# Nanobody variants against an Actinomycetes 8-oxo-dGTP diphosphatase

The target was 8-oxo-dGTP diphosphatase from Actinomycetes: MPDQLSELVESPGARPAVGVGMVLLRPDGAVLLGRRIKRGETPTWCLPGGHLEHGESFEHAAERETLEEAGLTVAHPRAFGVALNVVEGGLAAGVAADFTTGEPHPLEPHVFERWEWHSSARLPQPLFPATAALLSLWSETPPPPGWRTHRFAN

The starting nanobody, numbered sequentially along its chain: QVQLVESGGGLVQAGGSLRLSCAASGSIFGISYMGWYRQAPGKQRELVAAINSDGTTYYGDFVKGRFTISRGNAKNTVYLQMNSLSVEDTAVYYCAAKKYLRGFRGYDYWGQGTQVTVSS

Computed backbone of the complex, before any changes:
Amino acid sequence: MPDQLSELVESPGARPAVGVGMVLLRPDGAVLLGRRIKRGETPTWCLPGGHLEHGESFEHAAERETLEEAGLTVAHPRAFGVALNVVEGGLAAGVAADFTTGEPHPLEPHVFERWEWHSSARLPQPLFPATAALLSLWSETPPPPGWRTHRFAN
Amino acid sequence: QVQLVESGGGLVQAGGSLRLSCAASGSIFGISYMGWYRQAPGKQRELVAAINSDGTTYYGDFVKGRFTISRGNAKNTVYLQMNSLSVEDTAVYYCAAKKYLRGFRGYDYWGQGTQVTVSS
């Protein structure tokens, strides 16, 4: 009895979600983005990422999601800050890391159609909202409307 | 903080080889990549090769297997072995280094550049 009632009260929609996004950097300055094609949504370009799981650091979550979604391992992951959606709720932590080797593959093809390297000077549009916020934080530019960003100290 | 010193540039005949060296000194902890950029007259600076702290390498498309980047034994020196040079490789070659947690501004530290001139 209490478990079922607790589940209704503690459903995912009752509290802000915590996610991560991976800014995976190729040495020429390109960043890895996936073509997100989730049903019912306009297609967007999105960083590798997903929900933080119990017991994970931001870095571990971003590494795990990058491997699960694109099949890549990374070097030197380090969280650089957070983006808060002040309108709809939710928090995304940004993690940056160095590309090592390998080719990205769409290991969850019903969510990500393909993975591509894009120049940071000419990012594709439209960006998934949390991706746009995290990339604005990484680039030190103002966040999109409805978002606030916080950079971690050096 | 980080100083980068290039050497090994000069004149070379087409088809020849050169080896560029770059030594890093100062506060070198936290460098994620070291590499080489080049800039020919009237062109934008372009990445030639990079090597990360784990030894993984990356090459610009125009290299086509002709150049090899490597680290020295002390790991604060990188080399660019350039083979099968042509006149199109004439440029100033810059050593560059990047520390972790930088935005899209690219490499943080740059050498003064060394001229490579390929004659026919």

All structures and binding outcomes here were predicted by computation, and none was measured.

## CDR2 and the CDR3 aromatics

Round 1 made the change T56->D in the binder's CDR2, and predicted affinity was higher. The threonine had rested against target T100, and the aspartate did the same, so the contacts did not explain the gain. A short, negatively charged side chain may simply have suited the surroundings of this target loop. The D56 variant became the parent, the design on which further changes were made.

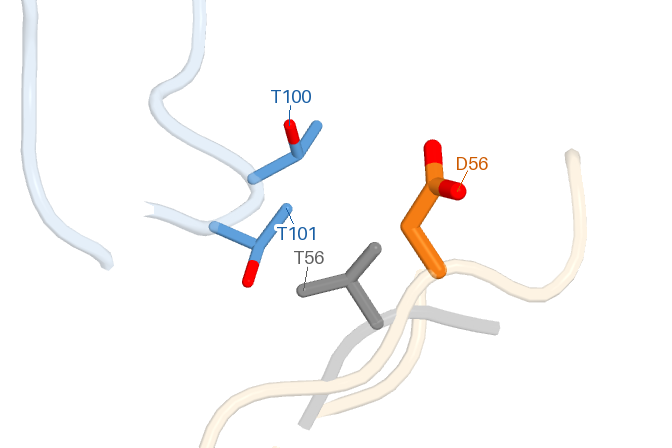
T56->D beside target T100 and T101, with the old side chain in gray, the new one in orange and target residues in blue. Here and below, any dashes link polar atoms that lie close in one sampled model; a bond that most other predictions lack is treated as absent in the text.

In round 2, F104->L in CDR3 sent computed binding down. The phenylalanine had nestled among target L25, S120, W138 and S139, whereas the leucine variant could not be placed reliably on the target. Leucine is hydrophobic too, which suggested that the site needed the size or flat face of the ring. The parent kept F104.

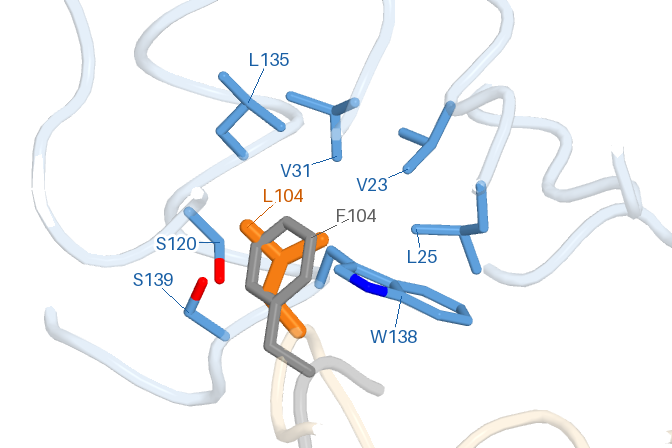
F104->L among target residues including L25, S120, W138 and S139.

Round 3 tried Y58->A in CDR2, and the predicted effect was strongly negative. Y58 had donated or accepted a hydrogen bond with target R26 while lying against R26, P27 and F99. With alanine, no dependable binding arrangement emerged. Trimming to a methyl group removed both the ring and the hydroxyl, so their contributions could not be separated.

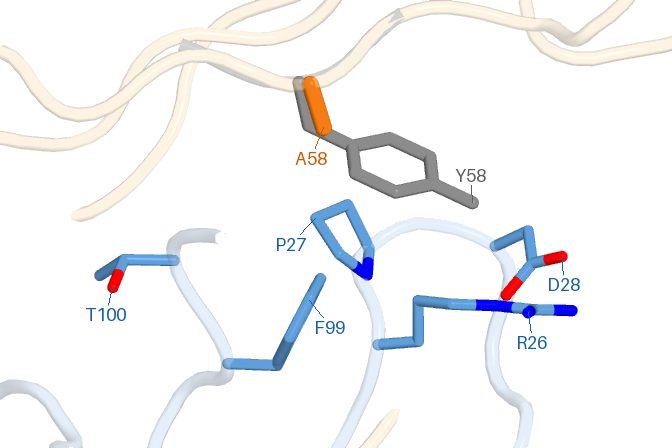
Y58->A, overlaid on the parent's pose, with target R26, P27, D28 and F99.

With N52->I in round 4, the nanobody was far less likely to bind, by the model. This CDR2 asparagine had only grazed target A75, H76 and T100, yet the isoleucine variant had no convincing position on the target. Such light contacts did not account for so large a loss. Possibly the small polar amide fitted a space, or supported a loop shape, that a branched hydrocarbon could not.

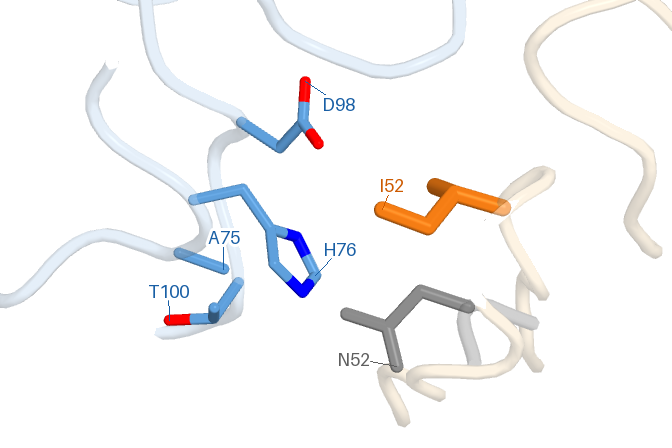
N52->I near target A75, H76, D98 and T100.

Predicted affinity was much lower after Y100->L, the CDR3 change of round 5. The binder's Y100 had touched target H76 in the starting design but had no persistent target contact in the parent. Even so, the model could not settle on a complex for the leucine variant. One possible reading was that the tyrosine helped hold CDR3 in shape.

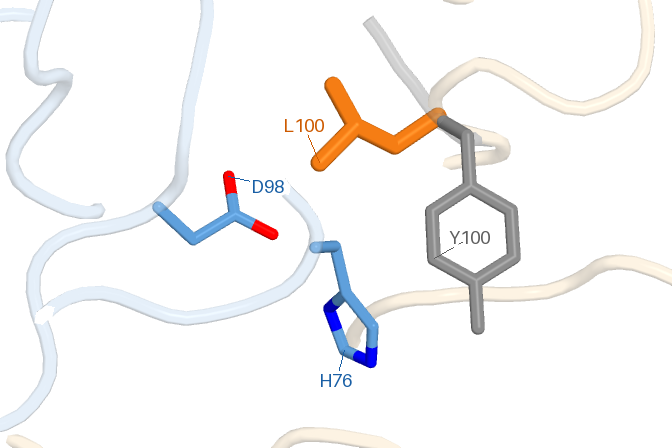
Y100->L, overlaid on the parent's pose, with target H76 and D98.

Round 6 returned to CDR2 with Y58->K, and computed binding dropped sharply. In place of the tyrosine's hydrogen bond to target R26 and its packing against R26, P27 and F99, there was no trustworthy pose at all. Lysine has length but no flat ring, and it would bring a positive charge toward the target arginine. Taken with the alanine result, this pointed to a need for tyrosine's particular shape and chemistry.

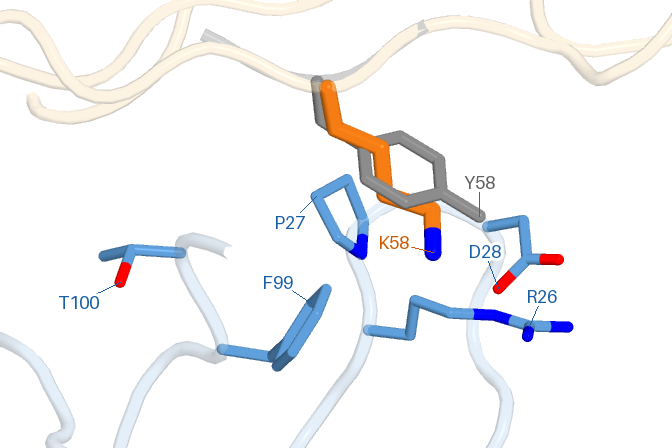
Y58->K, overlaid on the parent's pose, with target R26, P27, D28 and F99.

The predicted effect of S53->R, a CDR2 change in round 7, was positive. Serine had scarcely reached target H76, while the longer arginine lay against it. Elsewhere, the binder's Y33 gained contact with target F99. The extra reach probably helped, and a positive charge may have been welcome near target D98. This variant, carrying D56 and R53, became the parent.

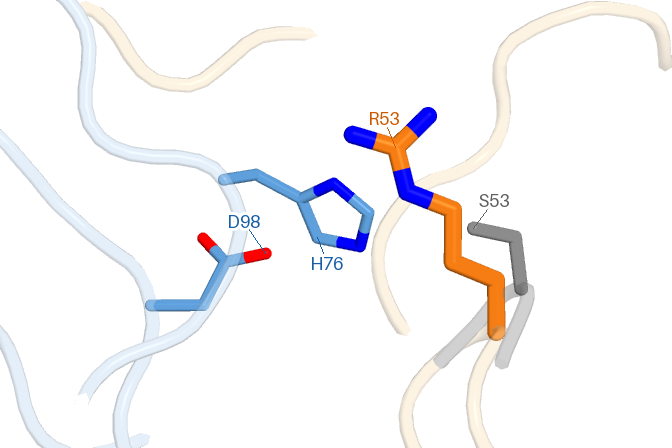
S53->R next to target H76 and D98.

## CDR3 near target W138 and E140

Round 8 introduced G103->W in CDR3, and predicted affinity was lower. The glycine backbone had formed a hydrogen bond with target W138. Tryptophan instead leaned on target R151, and the nanobody shifted. Binder R102 picked up target N154 and binder F104 picked up target F80, but F104 left target L25 and S120, and binder Y107 lost its hydrogen bond to the backbone of target P27. The bulky ring seemed to force a rearrangement that cost more than it returned.

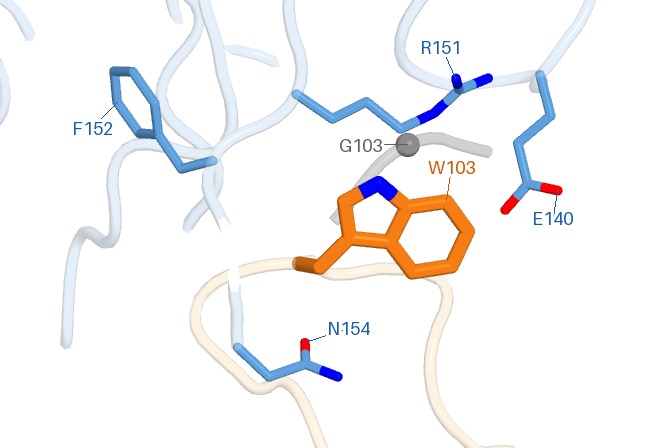
G103->W, with the parent overlaid on the new pose, near target E140, R151, F152 and N154.

Next door, R102->T in round 9 made binding less likely, by the model. The arginine had formed a salt bridge with target E140, whereas threonine only brushed target W138. The backbone hydrogen bond from binder G103 to W138 disappeared as well. A short, neutral side chain could not replace the charge pair, which may also have steadied the neighboring backbone.

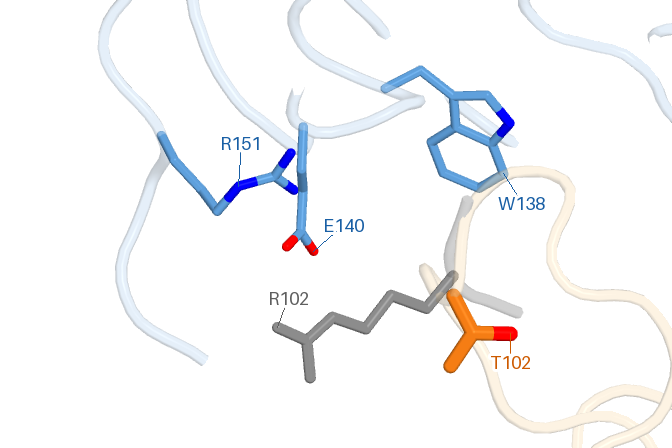
R102->T with target W138, E140 and R151.

## Around target H76 and the A97 to T101 loop

Computed binding went down in round 10 with R53->V in CDR2. Valine still touched target H76, as arginine had, but the binder's D54 lost its hydrogen bond to that histidine. Contact with H76 alone was apparently not enough. Arginine's length or charge may have mattered, or the branched valine may have nudged its neighbor out of place.

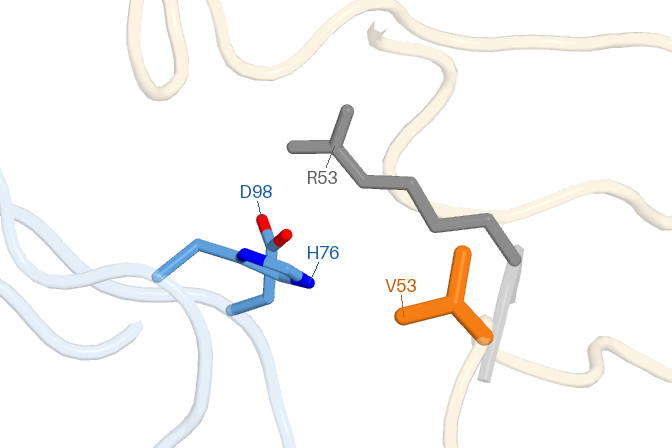
R53->V beside target H76 and D98.

Round 11 tested L101->K in CDR3, with a strongly negative predicted effect. Leucine had sat against target A97, while lysine found no lasting partner and the binder moved. Binder R102 gained contact with target R151 and a hydrogen bond to the backbone of target F152. In exchange, binder Y33, R53 and G103 lost their links to target F99, H76 and W138, respectively. Putting a charge into a nonpolar contact probably unseated the loops around it.

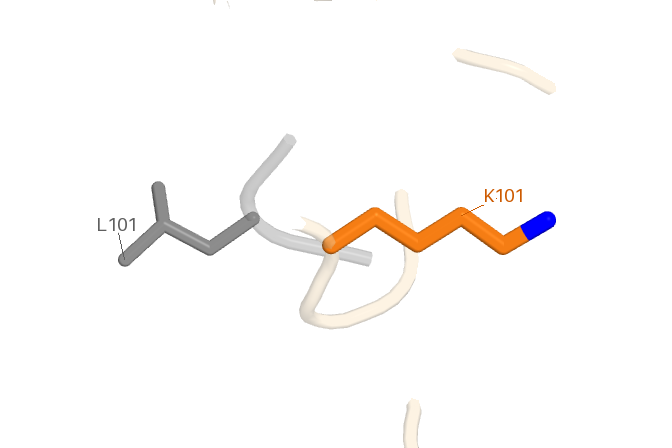
L101->K, with the parent overlaid on the new pose and no target residue close enough to draw.

After D56->I in round 12, predicted affinity was far lower. The CDR2 aspartate had lightly skimmed target F99, T100 and T101. Isoleucine made firmer contact with T100, but binder Y33 came away from target F99. Closer packing at one position did not make a better interface, perhaps because this spot preferred a charged group that could stay hydrated.

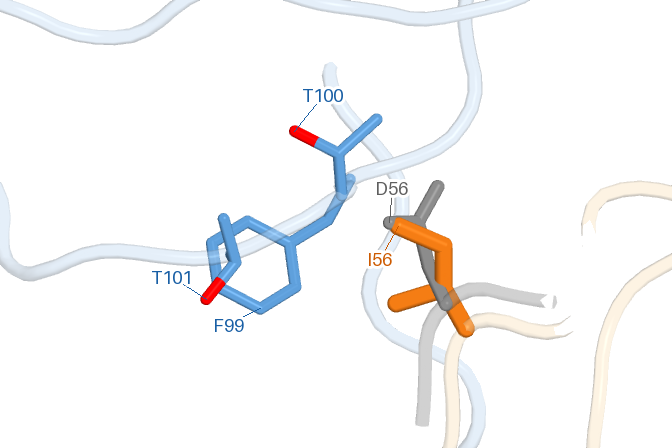
D56->I along target F99, T100 and T101.

## CDR3 and the CDR1 tyrosine

In round 13, R105->Y in CDR3 left the nanobody much less likely to bind, by the model. R105 had held no consistent contact with the target, yet the tyrosine variant could not be positioned with confidence. The contacts gave no explanation, though a loose attraction to nearby target E140 or an effect on loop shape was conceivable.

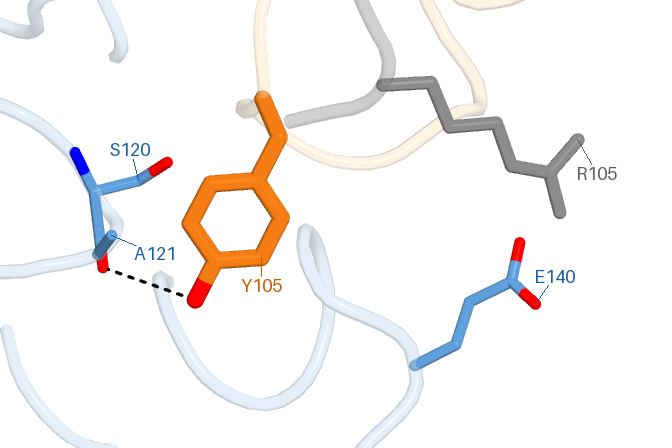
R105->Y near target S120, A121 and E140.

Round 14 moved to CDR1 with Y33->N, and computed binding fell steeply. The tyrosine had lain across target P27 and F99, and with asparagine the model found no reliable complex. Aromatic rings pack well against both proline and phenylalanine, and a small polar amide presumably could not cover that surface.

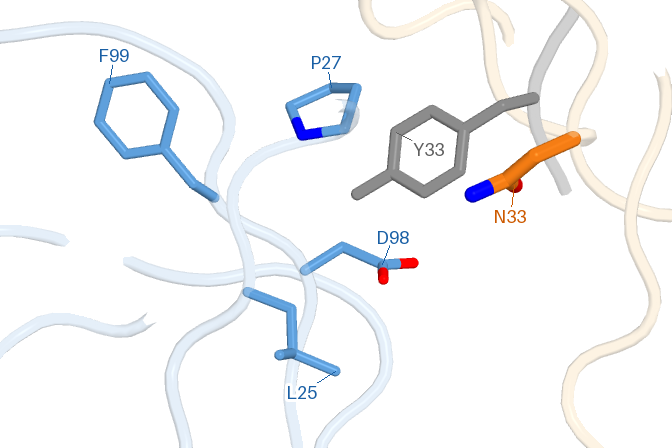
Y33->N with target L25, P27, D98 and F99.

Round 15 tried Y33->M at the same position, and the predicted effect was again strongly negative. Methionine did give a defined pose, but it lay against target D98 rather than P27 and F99. Since neither a polar amide nor a flexible hydrophobic chain could stand in, the tyrosine ring itself seemed important.

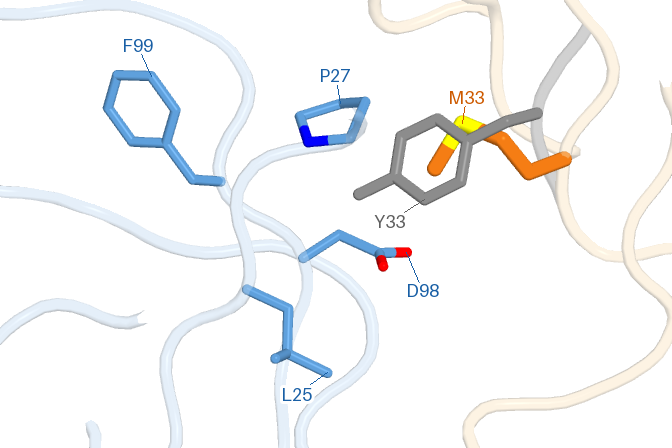
Y33->M with target L25, P27, D98 and F99.

Predicted affinity was much lower with F104->Y in round 16. In the parent, this CDR3 phenylalanine occupied a largely nonpolar pocket formed by target L25, V31, S120, L135, W138 and S139. The tyrosine variant had no credible placement, perhaps because its hydroxyl was crowded or buried without a partner. Alongside the leucine result, this suggested a preference for a plain aromatic ring.

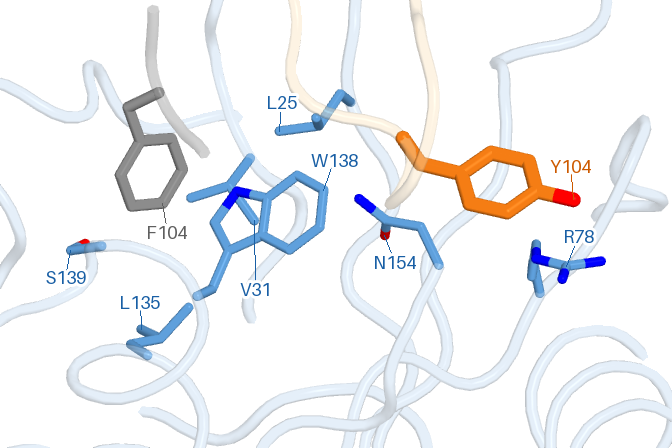
F104->Y, overlaid on the parent's pose, among target residues including L25, V31, L135 and W138.

## The CDR2 and CDR3 flanks

Round 17 made the change D56->Q in CDR2, and computed binding went down a long way. Aspartate had made only glancing contact with target F99, T100 and T101, but the glutamine variant yielded no well-defined complex. Polarity alone therefore seemed insufficient. Aspartate had outperformed threonine, isoleucine and glutamine, which suggested that its negative charge, perhaps together with its short reach, was what counted.

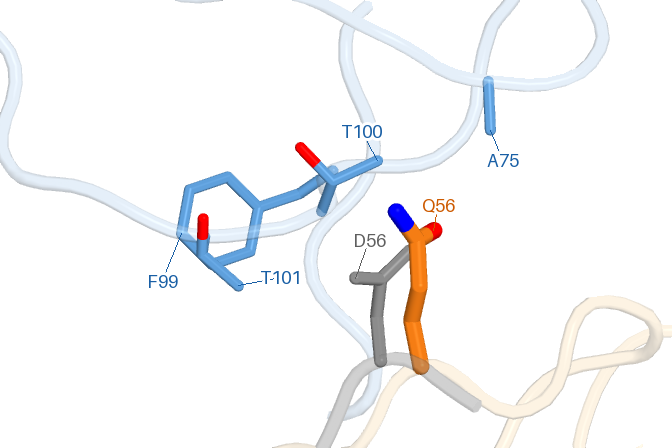
D56->Q near target A75, F99, T100 and T101.

With G106->L in CDR3, round 18 gave a design that was more likely to bind, by the model. Glycine had made no stable target contact, whereas leucine settled against target W138, and the pose shifted. Binder F104 moved from target L25 and S120 to target R78 and F80. Binder G103 lost its backbone hydrogen bond to W138, and binder D54 came close to the like charge of target D98. The new hydrophobic packing apparently outweighed those costs, and the change was kept.

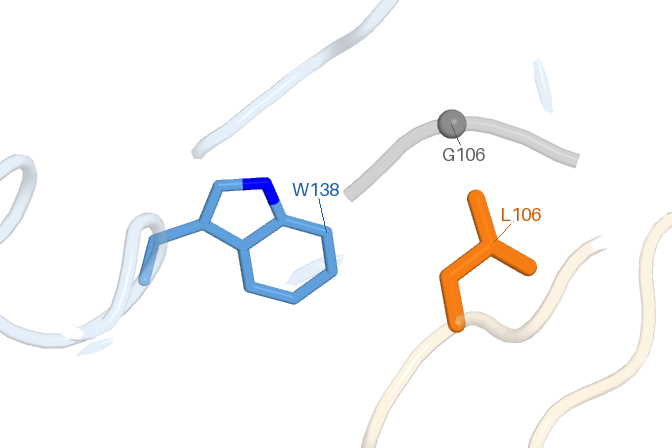
G106->L, with the parent overlaid on the new pose, beside target W138.

## The whole interface

The best design of the series combined T56->D, S53->R and G106->L, and its predicted affinity was far higher than that of the start.

Its sequence: QVQLVESGGGLVQAGGSLRLSCAASGSIFGISYMGWYRQAPGKQRELVAAINRDGDTYYGDFVKGRFTISRGNAKNTVYLQMNSLSVEDTAVYYCAAKKYLRGFRLYDYWGQGTQVTVSS

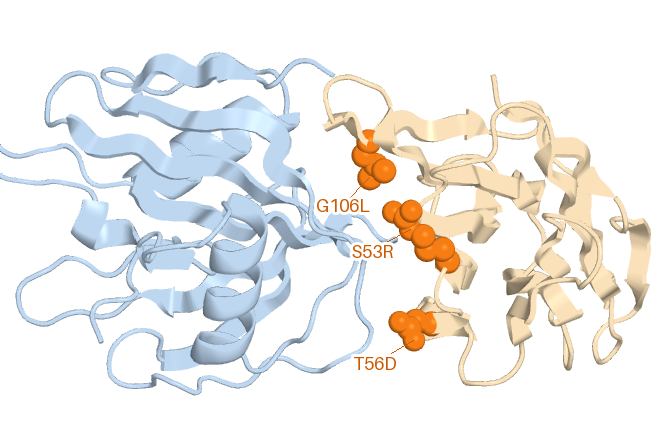
The final complex, with the target in pale blue, the binder in pale orange and side chains that differ from the start as orange spheres.

In this confidently modelled complex, target P27 and F99 were surrounded by binder Y33, A50 and Y58, with Y58 also hydrogen bonding to target R26. From the binder's framework, L47 lay against target P27 and D28, and Y37 bonded to the P27 backbone. Binder N52 bonded to the backbone of target F99, while target D98 took a hydrogen bond from binder S32 and a salt bridge from binder R53. In CDR3, F104 touched target R78, F80, F152 and N154, and L106 covered target W138. Binder R105 paired with target E140, despite sitting near the positive target R151.

For this target, the predictions favored tyrosines at binder positions 33 and 58 to cover target P27 and F99, a phenylalanine at 104, and a hydrophobic side chain such as leucine at 106 to meet target W138. Around these, they favored a small amide at binder position 52, a long positive side chain at 53 and a short acidic one at 56. They also favored keeping the binder's Y100, L101, R102, G103 and R105, even where direct contact was sparse. They went against replacing the interface rings with nonaromatic side chains, adding a hydroxyl at 104, placing a lysine at 101 or bulk at 103, and swapping the polar CDR2 residues at 52, 53 and 56 for branched hydrophobic ones.